A binder for this site on MarR, the multiple antibiotic resistance operon repressor from Faecalicoccus, has a mixed surface to cover: exposed nonpolar side chains lie among hydroxyls, amides and arginines, which are costly to bury without polar partners. All structures and outcomes here are computed, and none comes from an assay.

Target sequence: MENRNAKILIGLSRNVHALHRQTAQLLLKHHITLSQFGVLEVLYSKGDLRIGEVQDKILSSTGTMPTILKNLERRQYIQKMVDPQDKRATKLHLLDKGKDLVEKVLPENLKQIEQYCSHLSEDEKEELIHLLKKLGGK

Starting 73-residue minibinder: DYSYKIFLGTQESLDKLYNVMDEAKEKGIYDKYKDTFDKFEEAFRKLIENPNNKEAAKKAMEEFQKFLDKYNQ

In silico complex, binder last:
């Protein structure tokens, strides 16, 4: 089908999938999965969050979240806490070991992203960011 | 689409593998299974690099599930 809207969708999907594979390959060097690192990175950047809040921000199915959290907790990257604002809710906290891992991996990840985007000029990057914001809504 | 499903399934399998590996270390039985763990991690690494190999993906995931079933007995 020769449809520009379909081409936009295909282009977005191909690039996201390529970046996910590249990131997963990097993360294998550190024996973690894409979703496991996603949890750590979100907590690193946003601070303590409820499980549902983390789940909304990462690429993960609901069915695998318990396995991901169990692994991260066992490795002492995170801990679960009672939410002081709602004692029936669980919050996740990034421990020092998890923070150290993010700080080790993130520069490597950013370098990979820089290389991935290297075919675009700075003006082209700005235009793409603008168009992506417009595509997602206002 | 189908290649990305293989990628996602591979990530899920790695989550389980790392959990079992860490559990084995805690129980002091990691060395007994180390070669098997290394084999599966390498198979999944190859699938991340080349997700188009449906036959390798099916075989790796079936063998891994058989291992998990036996390990958890």
């Amino acid at each position: 089908m020769e449809n520009r809207n379909a081409k936009i969708l295909i282009g977005l999907s191909r690039n996201v999938h390529a970046l996910h594979r590249q990131t997963a390959q990097l993360l294998l060097k550190h024996h973690i999965t894409l979703s496991q690192f996603g949890v750590l990175e979100v907590l690193y950047s946003k601070g303590d969050l409820r499980i549902g809040e983390v789940q909304d921000k990462i690429l993960s199915s609901t069915g695998t979240m318990p396995t991901i959290l169990k692994n991260l907790e066992r490795r002492q990257y995170i801990q679960k806490m009672v939410d002081p604002q709602d004692k029936r809710a669980t919050k996740l906290h990034l421990l020092d070991k998890g923070k150290d891992l993010v700080e080790k991996v993130l520069p490597e990840n950013l370098k990979q992203i820089e290389q991935y985007c290297s075919h675009l000029s700075e003006d082209e990057k700005e235009e793409l960011i603008h168009l992506l914001k417009k595509l997602g809504g206002k | 689409d189908y290649s990305y499903k293989i990628f996602l399934g591979t990530q899920e399998s790695l989550d389980k593998l790392y959990n079992v590996m860490d559990e084995a270390k805690e129980k002091g039985i990691y060395d007994k299974y180390k070669d098997t763990f290394d084999k599966f991690e390498e198979a999944f690494r190859k699938l991340i690099e080349n997700p188009n190999n449906k036959e390798a993906a099916k075989k790796a995931m079936e063998e891994f599930q058989k291992f998990l079933d036996k390990y958890n007995q």

Along the binder's first helix, Phe7 lies against target His20, Arg21, Ala24 and Leu34, while Asp22 and Glu26 pair with target Arg75 and Arg74, respectively. From the second helix, Ile48 covers target Ala24, Gln25 and Leu28. Each candidate makes replacements in the parent, the best binder design so far, and is compared with it.

It seems that Asp15Glu/Asn19Glu, placed in the starting design, is favorable to predicted binding. On the first helix, Glu15 keeps aspartate's hydrogen bonds to target Thr33 and Gln36 and also reaches Asn71 and Ile68. Position 19 trades hydrogen bonds with target Arg74 for a salt bridge to Lys70. Longer reach may help at either position. This candidate becomes the parent.

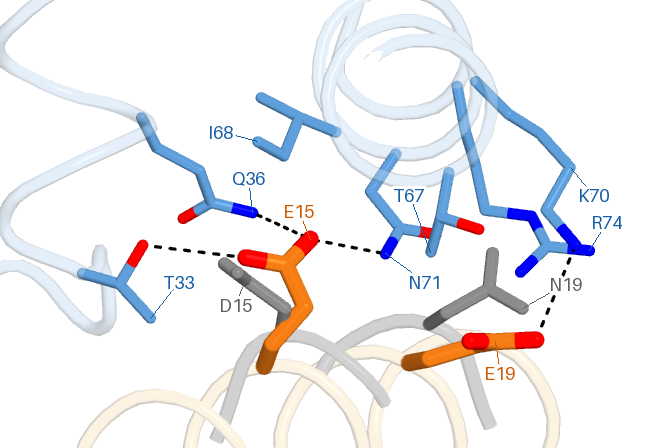
Asp15Glu/Asn19Glu near target Thr33, Gln36, Lys70 and Asn71, with old side chains gray, new ones orange and target residues blue. Only one of the repeated predictions is pictured each time, with dashes for its possible hydrogen bonds; the text counts only contacts that most of the models share.

Re: Tyr4Glu/Glu15Leu/Glu19Lys/Glu26Ser, the candidate is predicted to bind far more loosely. It has no reliable modelled placement, so its new contacts are unknown. The parent's Tyr4 hydrogen-bonds to target His20, and its Glu19 and Glu26 pair with target Lys70 and Arg74. Stripping acids from opposite this basic patch plausibly hurts.

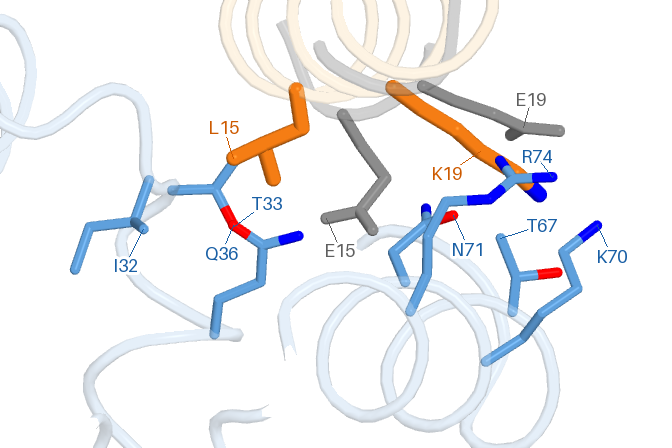
Glu15Leu/Glu19Lys laid onto the parent's pose, near target Gln36, Lys70 and Arg74.

Here Glu15Ile/Arg45Asn sharply lowers predicted binding, and the docking is uncertain. Isoleucine cannot supply Glu15's side-chain hydrogen bonds, while asparagine on the second helix is much shorter than the arginine that lies against target Leu28. Either loss could matter.

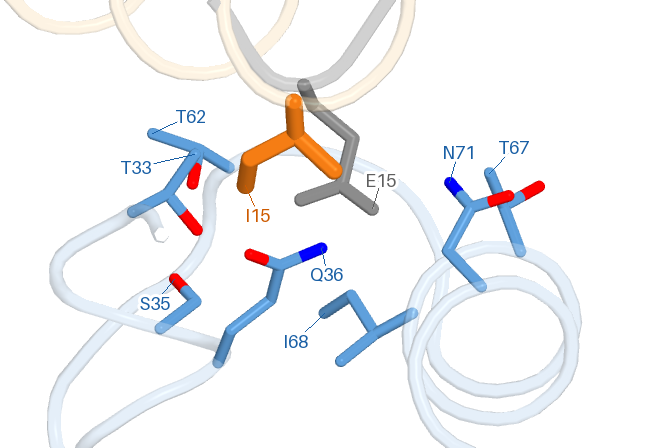
Glu15Ile overlaid on the parent's pose, near target Thr33, Gln36 and Asn71.

Entry note: the Met21Ala/Glu41Asp candidate is expected to bind much less tightly than the parent. Binder Met21 only grazes target His31, to which binder Glu41 hydrogen-bonds. Shortening both might break that bond or weaken the binder's own packing, but without a dependable complex the cause stays open.

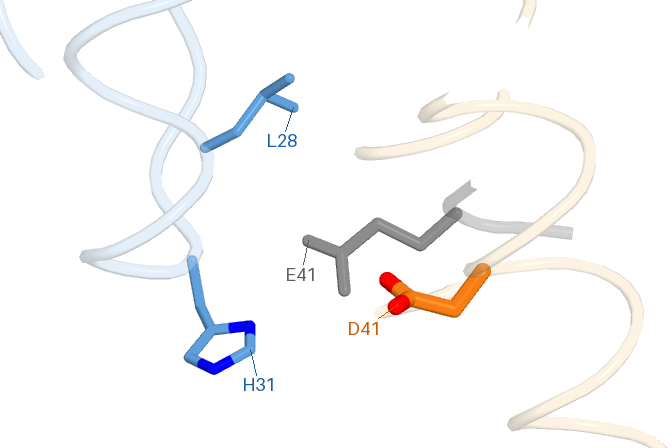
Glu41Asp beside target Leu28 and His31.

Glu12Asp/Glu15Arg likely disfavors complex formation strongly. In the parent, Glu12 rests on target Thr62 and Glu15 bonds to target Thr33, Gln36 and Asn71. The new arrangement is unresolved, though a bulky cation seems a poor substitute for a hydrogen-bond acceptor near target Lys70.

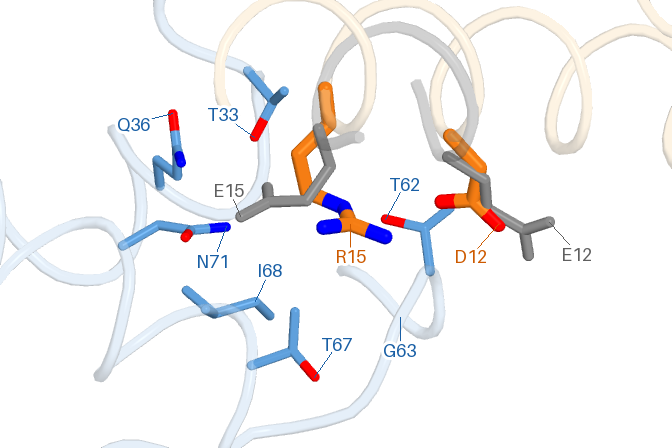
Glu12Asp/Glu15Arg superposed on the parent's pose, near target Gln36, Thr62 and Asn71.

It seems that Asp1Leu/Gln11Val/Glu15Asn/Glu26Tyr is highly unfavorable to predicted binding. No trustworthy pose emerges. Each replaced residue has a polar partner on the target: Asp1 has His17, Gln11 the Leu34 backbone, Glu15 the group around Gln36, and Glu26 has Arg74. The damage may therefore be spread along the interface.

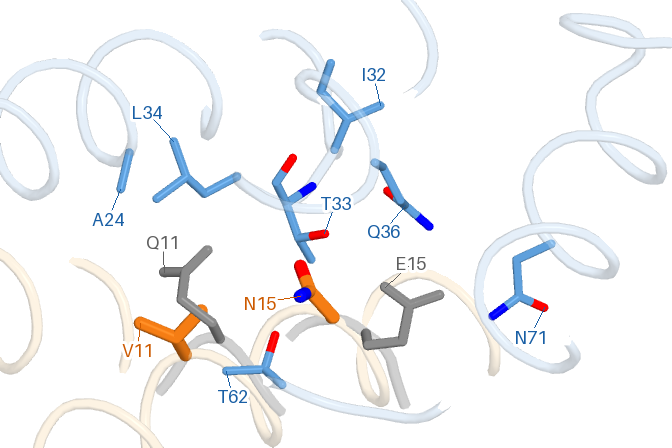
Gln11Val/Glu15Asn laid onto the parent's pose, near target Thr33, Leu34 and Gln36.

Re: Leu8Gln/Thr10Val/Gln11Glu/Glu19Gly, the candidate is predicted to bind more tightly. Position 8 still meets target Thr62, position 10 stays off the interface, and Glu11 keeps the bond to the target's Leu34 backbone. Gly19 gives up the salt bridge to target Lys70, but its backbone bonds to Arg74. Elsewhere, binder Tyr2 gains a backbone hydrogen bond with target Arg21, while binder Leu14 loosens from target Leu28. The helix may settle differently, though no single replacement can take the credit. This becomes the parent.

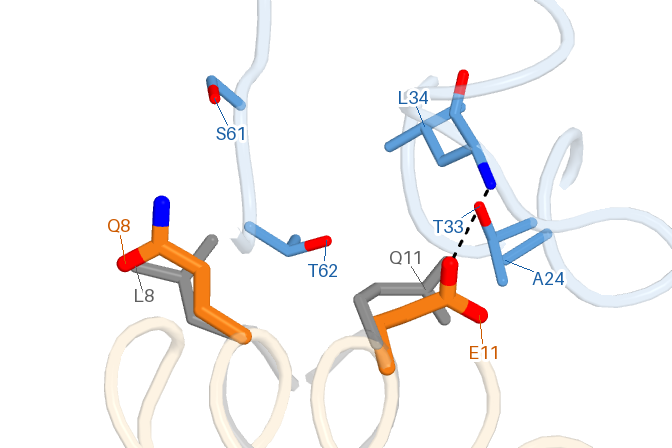
Leu8Gln/Gln11Glu beside target Thr33, Leu34 and Thr62.

Here Phe7Tyr/Glu12Gln greatly lowers computed binding. Phe7 nestles among target His20, Arg21, Ala24 and Leu34, whereas Tyr7 retains only Arg21. Position 12 skims target Thr62 either way. The contacts suggest that this hollow accommodates a hydroxyl poorly, although the replacements are not tested apart.

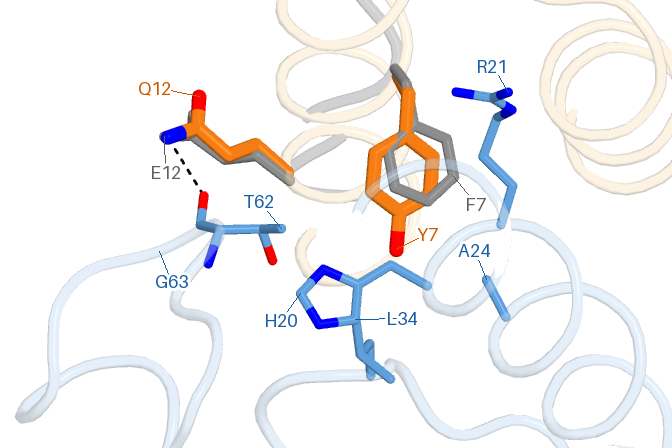
Phe7Tyr/Glu12Gln with target His20, Arg21, Ala24, Leu34 and Thr62.

Entry note: Glu11Asp/Glu12Ala/Gly19Ala/Arg45Lys is modelled as binding less tightly than the parent. Asp11 bonds to target Thr62 instead of the Leu34 backbone, perhaps for lack of reach. Lys45 still lies on target Leu28 but loses arginine's bond to its backbone. Ala12 meets target Thr62, Ala19 preserves the bond to target Arg74, and binder Phe7 loses part of its packing.

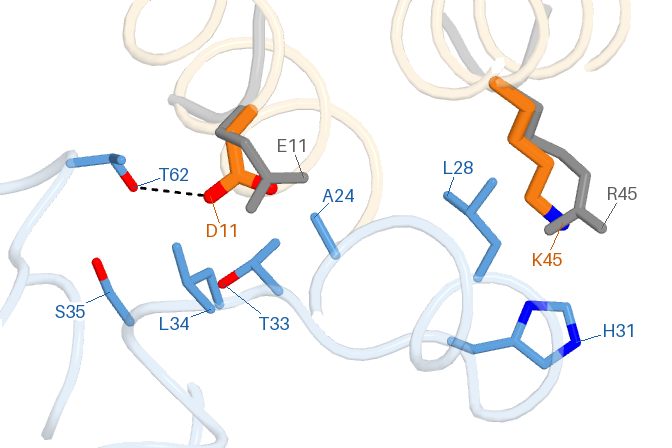
Glu11Asp/Arg45Lys with target Leu28, Leu34 and Thr62.

Glu15Leu/Asp22Asn likely disfavors complex formation by a wide margin. The binder cannot be placed with confidence. Leucine would bring hydrocarbon to target Thr33 and Gln36, and asparagine removes the charge that pairs with target Arg75, so both changes plausibly spoil the polar match.

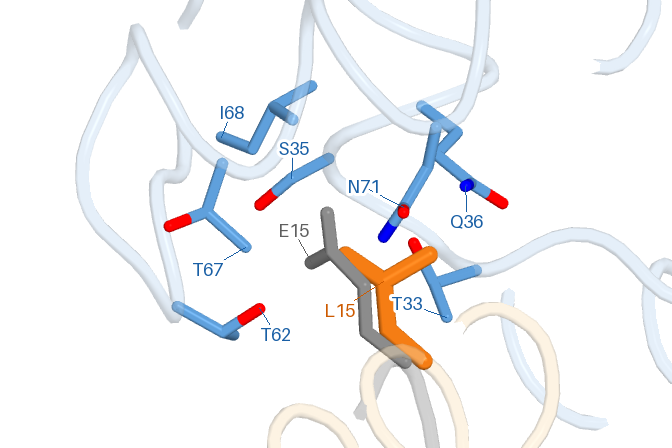
Glu15Leu overlaid on the parent's pose, near target Thr33, Gln36 and Ile68.

It seems that Ser3Asp/Asp22Glu is very unfavorable to predicted binding. Glu22 touches target Arg74 and Arg75 but lacks aspartate's salt bridge, which suggests that geometry matters as well as charge. Loop position 3 remains at the fringe of target Arg21, while neighboring binder Tyr2 loses its backbone bond there.

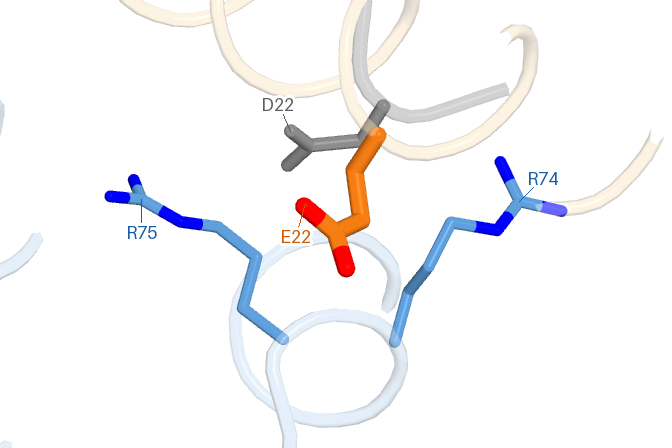
Asp22Glu beside target Arg74 and Arg75.

Re: Leu14His/Ile48Thr, the prediction is much looser binding. Position 14 makes only glancing contact before and after. Smaller, polar Thr48 keeps target Gln25 but lets go of Ala24 and Leu28, and binder Phe7 slips off target His20 and Leu34. The nonpolar center of the interface appears less well filled.

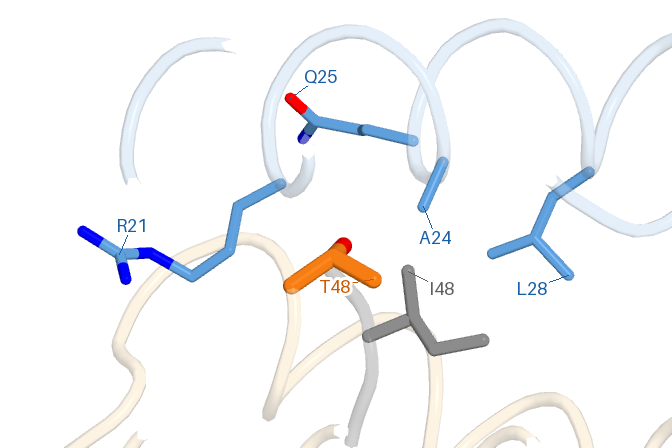
Ile48Thr facing target Ala24, Gln25 and Leu28.

Here Glu23Ala/Glu49Gln keeps predicted binding about steady. Position 23 hardly reaches target Arg74 with either side chain. Gln49 still leans on target Leu28, though the backbone bond with Gln25 goes. Neither charge appears essential, and the parent is retained.

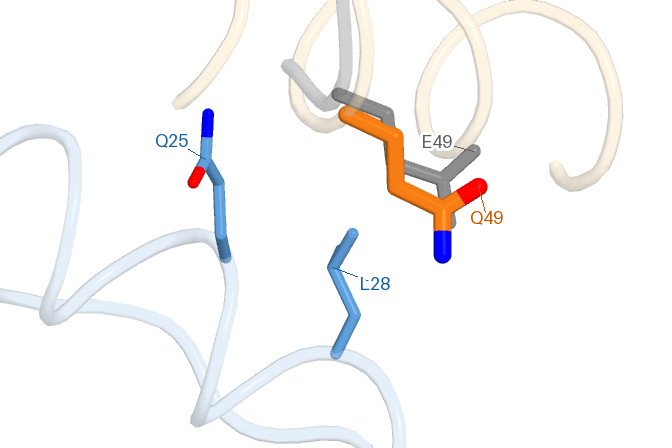
Glu49Gln beside target Gln25 and Leu28.

Entry note: Gln8Leu/Glu15Asp/Glu23Asp/Thr36Asp is expected to bind less tightly than the parent. Asp15 touches target Thr33 and bonds to Gln36 but no longer reaches Ile68. Leu8 keeps the contact with target Thr62, and binder positions 23 and 36 remain marginal or out of contact. This fits a preference for the longer acid at 15 without isolating it.

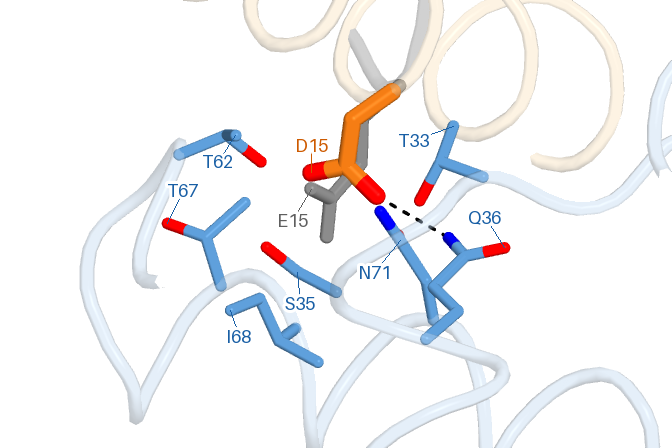
Glu15Asp among target Thr33, Gln36 and Ile68.

Tyr2His/Glu12Asn/Glu15Ile/Glu23Ala likely disfavors complex formation severely. Ile15 contacts target Thr33, Thr67 and Ile68 but leaves Gln36, His2 loses the backbone bond with target Arg21, and Ala23 has no lasting contact. The second helix also sheds its hydrogen bonds to target Gln25 and Leu28. A new bond from Asn12 to target Thr62 apparently cannot compensate.

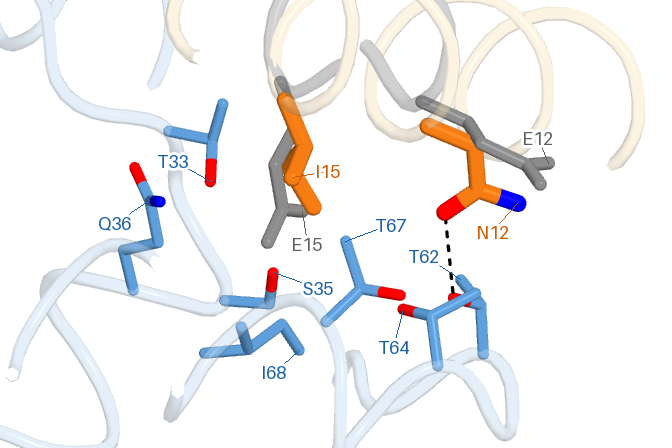
Glu12Asn/Glu15Ile with target Thr33, Gln36, Thr62 and Ile68.

It seems that Tyr2Gly/Asp22Asn/Glu23Met/Ile48Leu is strongly unfavorable to modelled binding. Gly2 loses hold of target Arg21, and neutral Asn22 meets target Arg75 without a salt bridge. Leu48 keeps target Ala24 and Leu28 but no longer packs against Gln25. These losses may outweigh Met23's closer contact with target Arg74.

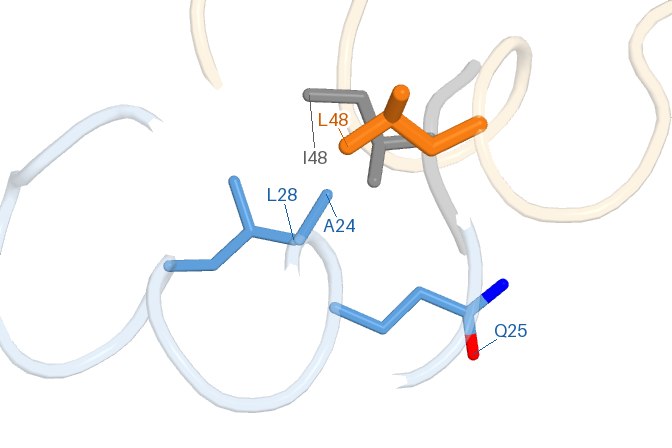
Ile48Leu facing target Ala24, Gln25 and Leu28.

Re: Glu11Met/Glu12Tyr/Glu49Ser/Pro51Glu, predicted binding is far looser, with no well-defined complex. Methionine is a poor stand-in for Glu11's hydrogen bond to the target's Leu34 backbone, and serine offers target Leu28 less surface than Glu49 does. Binder positions 12 and 51 are peripheral in the parent, but could also contribute.

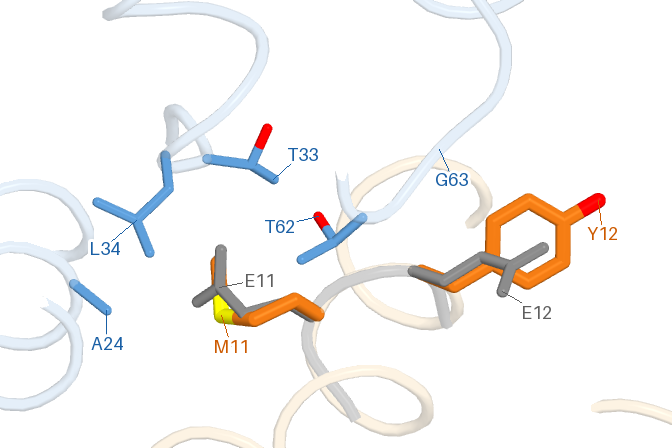
Glu11Met/Glu12Tyr near target Leu34 and Thr62.

Here Ser3Ala/Glu12Asp/Ile48Phe/Pro51Tyr steeply lowers predicted binding. Phe48 still covers target Ala24 and Leu28 but loses packing against Gln25, and nearby binder Arg45 and Glu49 lose their hydrogen bonds, as if the ring displaces the second helix. Loop residue Tyr51 lies more fully on target Arg21 than proline does, while Ala3 and Asp12 make little or no contact.

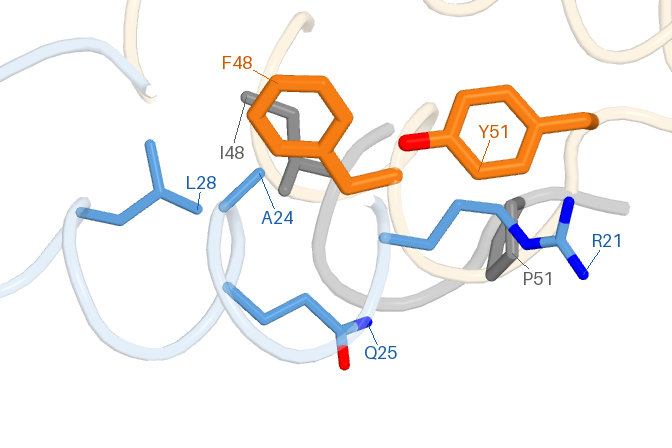
Ile48Phe/Pro51Tyr with target Arg21, Ala24, Gln25 and Leu28.

The best design overall carries Leu8Gln/Thr10Val/Gln11Glu/Asp15Glu/Asn19Gly. It is predicted to bind far better than the starting design, with a confidently modelled interface.

Final sequence: DYSYKIFQGVEESLEKLYGVMDEAKEKGIYDKYKDTFDKFEEAFRKLIENPNNKEAAKKAMEEFQKFLDKYNQ

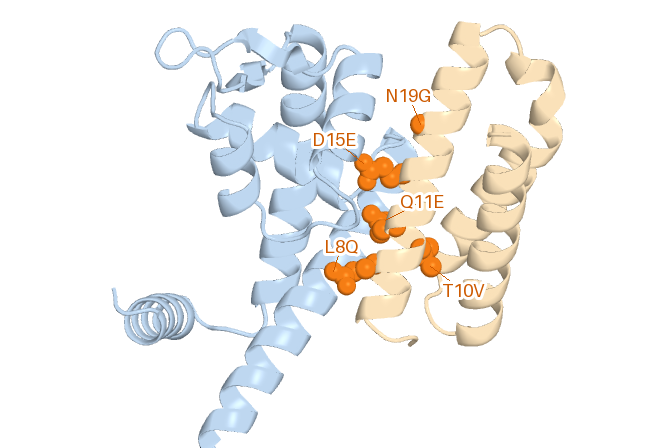
The final complex, with the target pale blue, the binder pale orange and side chains that differ from the start as orange spheres.

The predictions favor a closely fitted nonpolar center beside acids of the proper length, although every candidate combines replacements, so each preference is an inference. The center is binder Phe7, in the hollow by target Ala24 and Leu34, and Ile48, across target Ala24, Gln25 and Leu28. Binder Arg45 adds contact with target Leu28, and Tyr4 and Tyr18 lay their rings against target His20 and His31, respectively.

On the polar side, the favored binder has Glu11, or the equally long glutamine, reaching the target's Leu34 backbone, and Glu15 spanning target Thr33, Gln36 and Ile68. Asp22 and Glu26 answer target Arg75 and Arg74. Glycine suffices at binder position 19, and charge looks dispensable at 23 and 49. The predictions argue against a hydroxyl on the ring at 7, a shorter or nonpolar residue at 11, a non-acidic one at 15, a longer or neutral one at 22, and a change of size or branching at 48.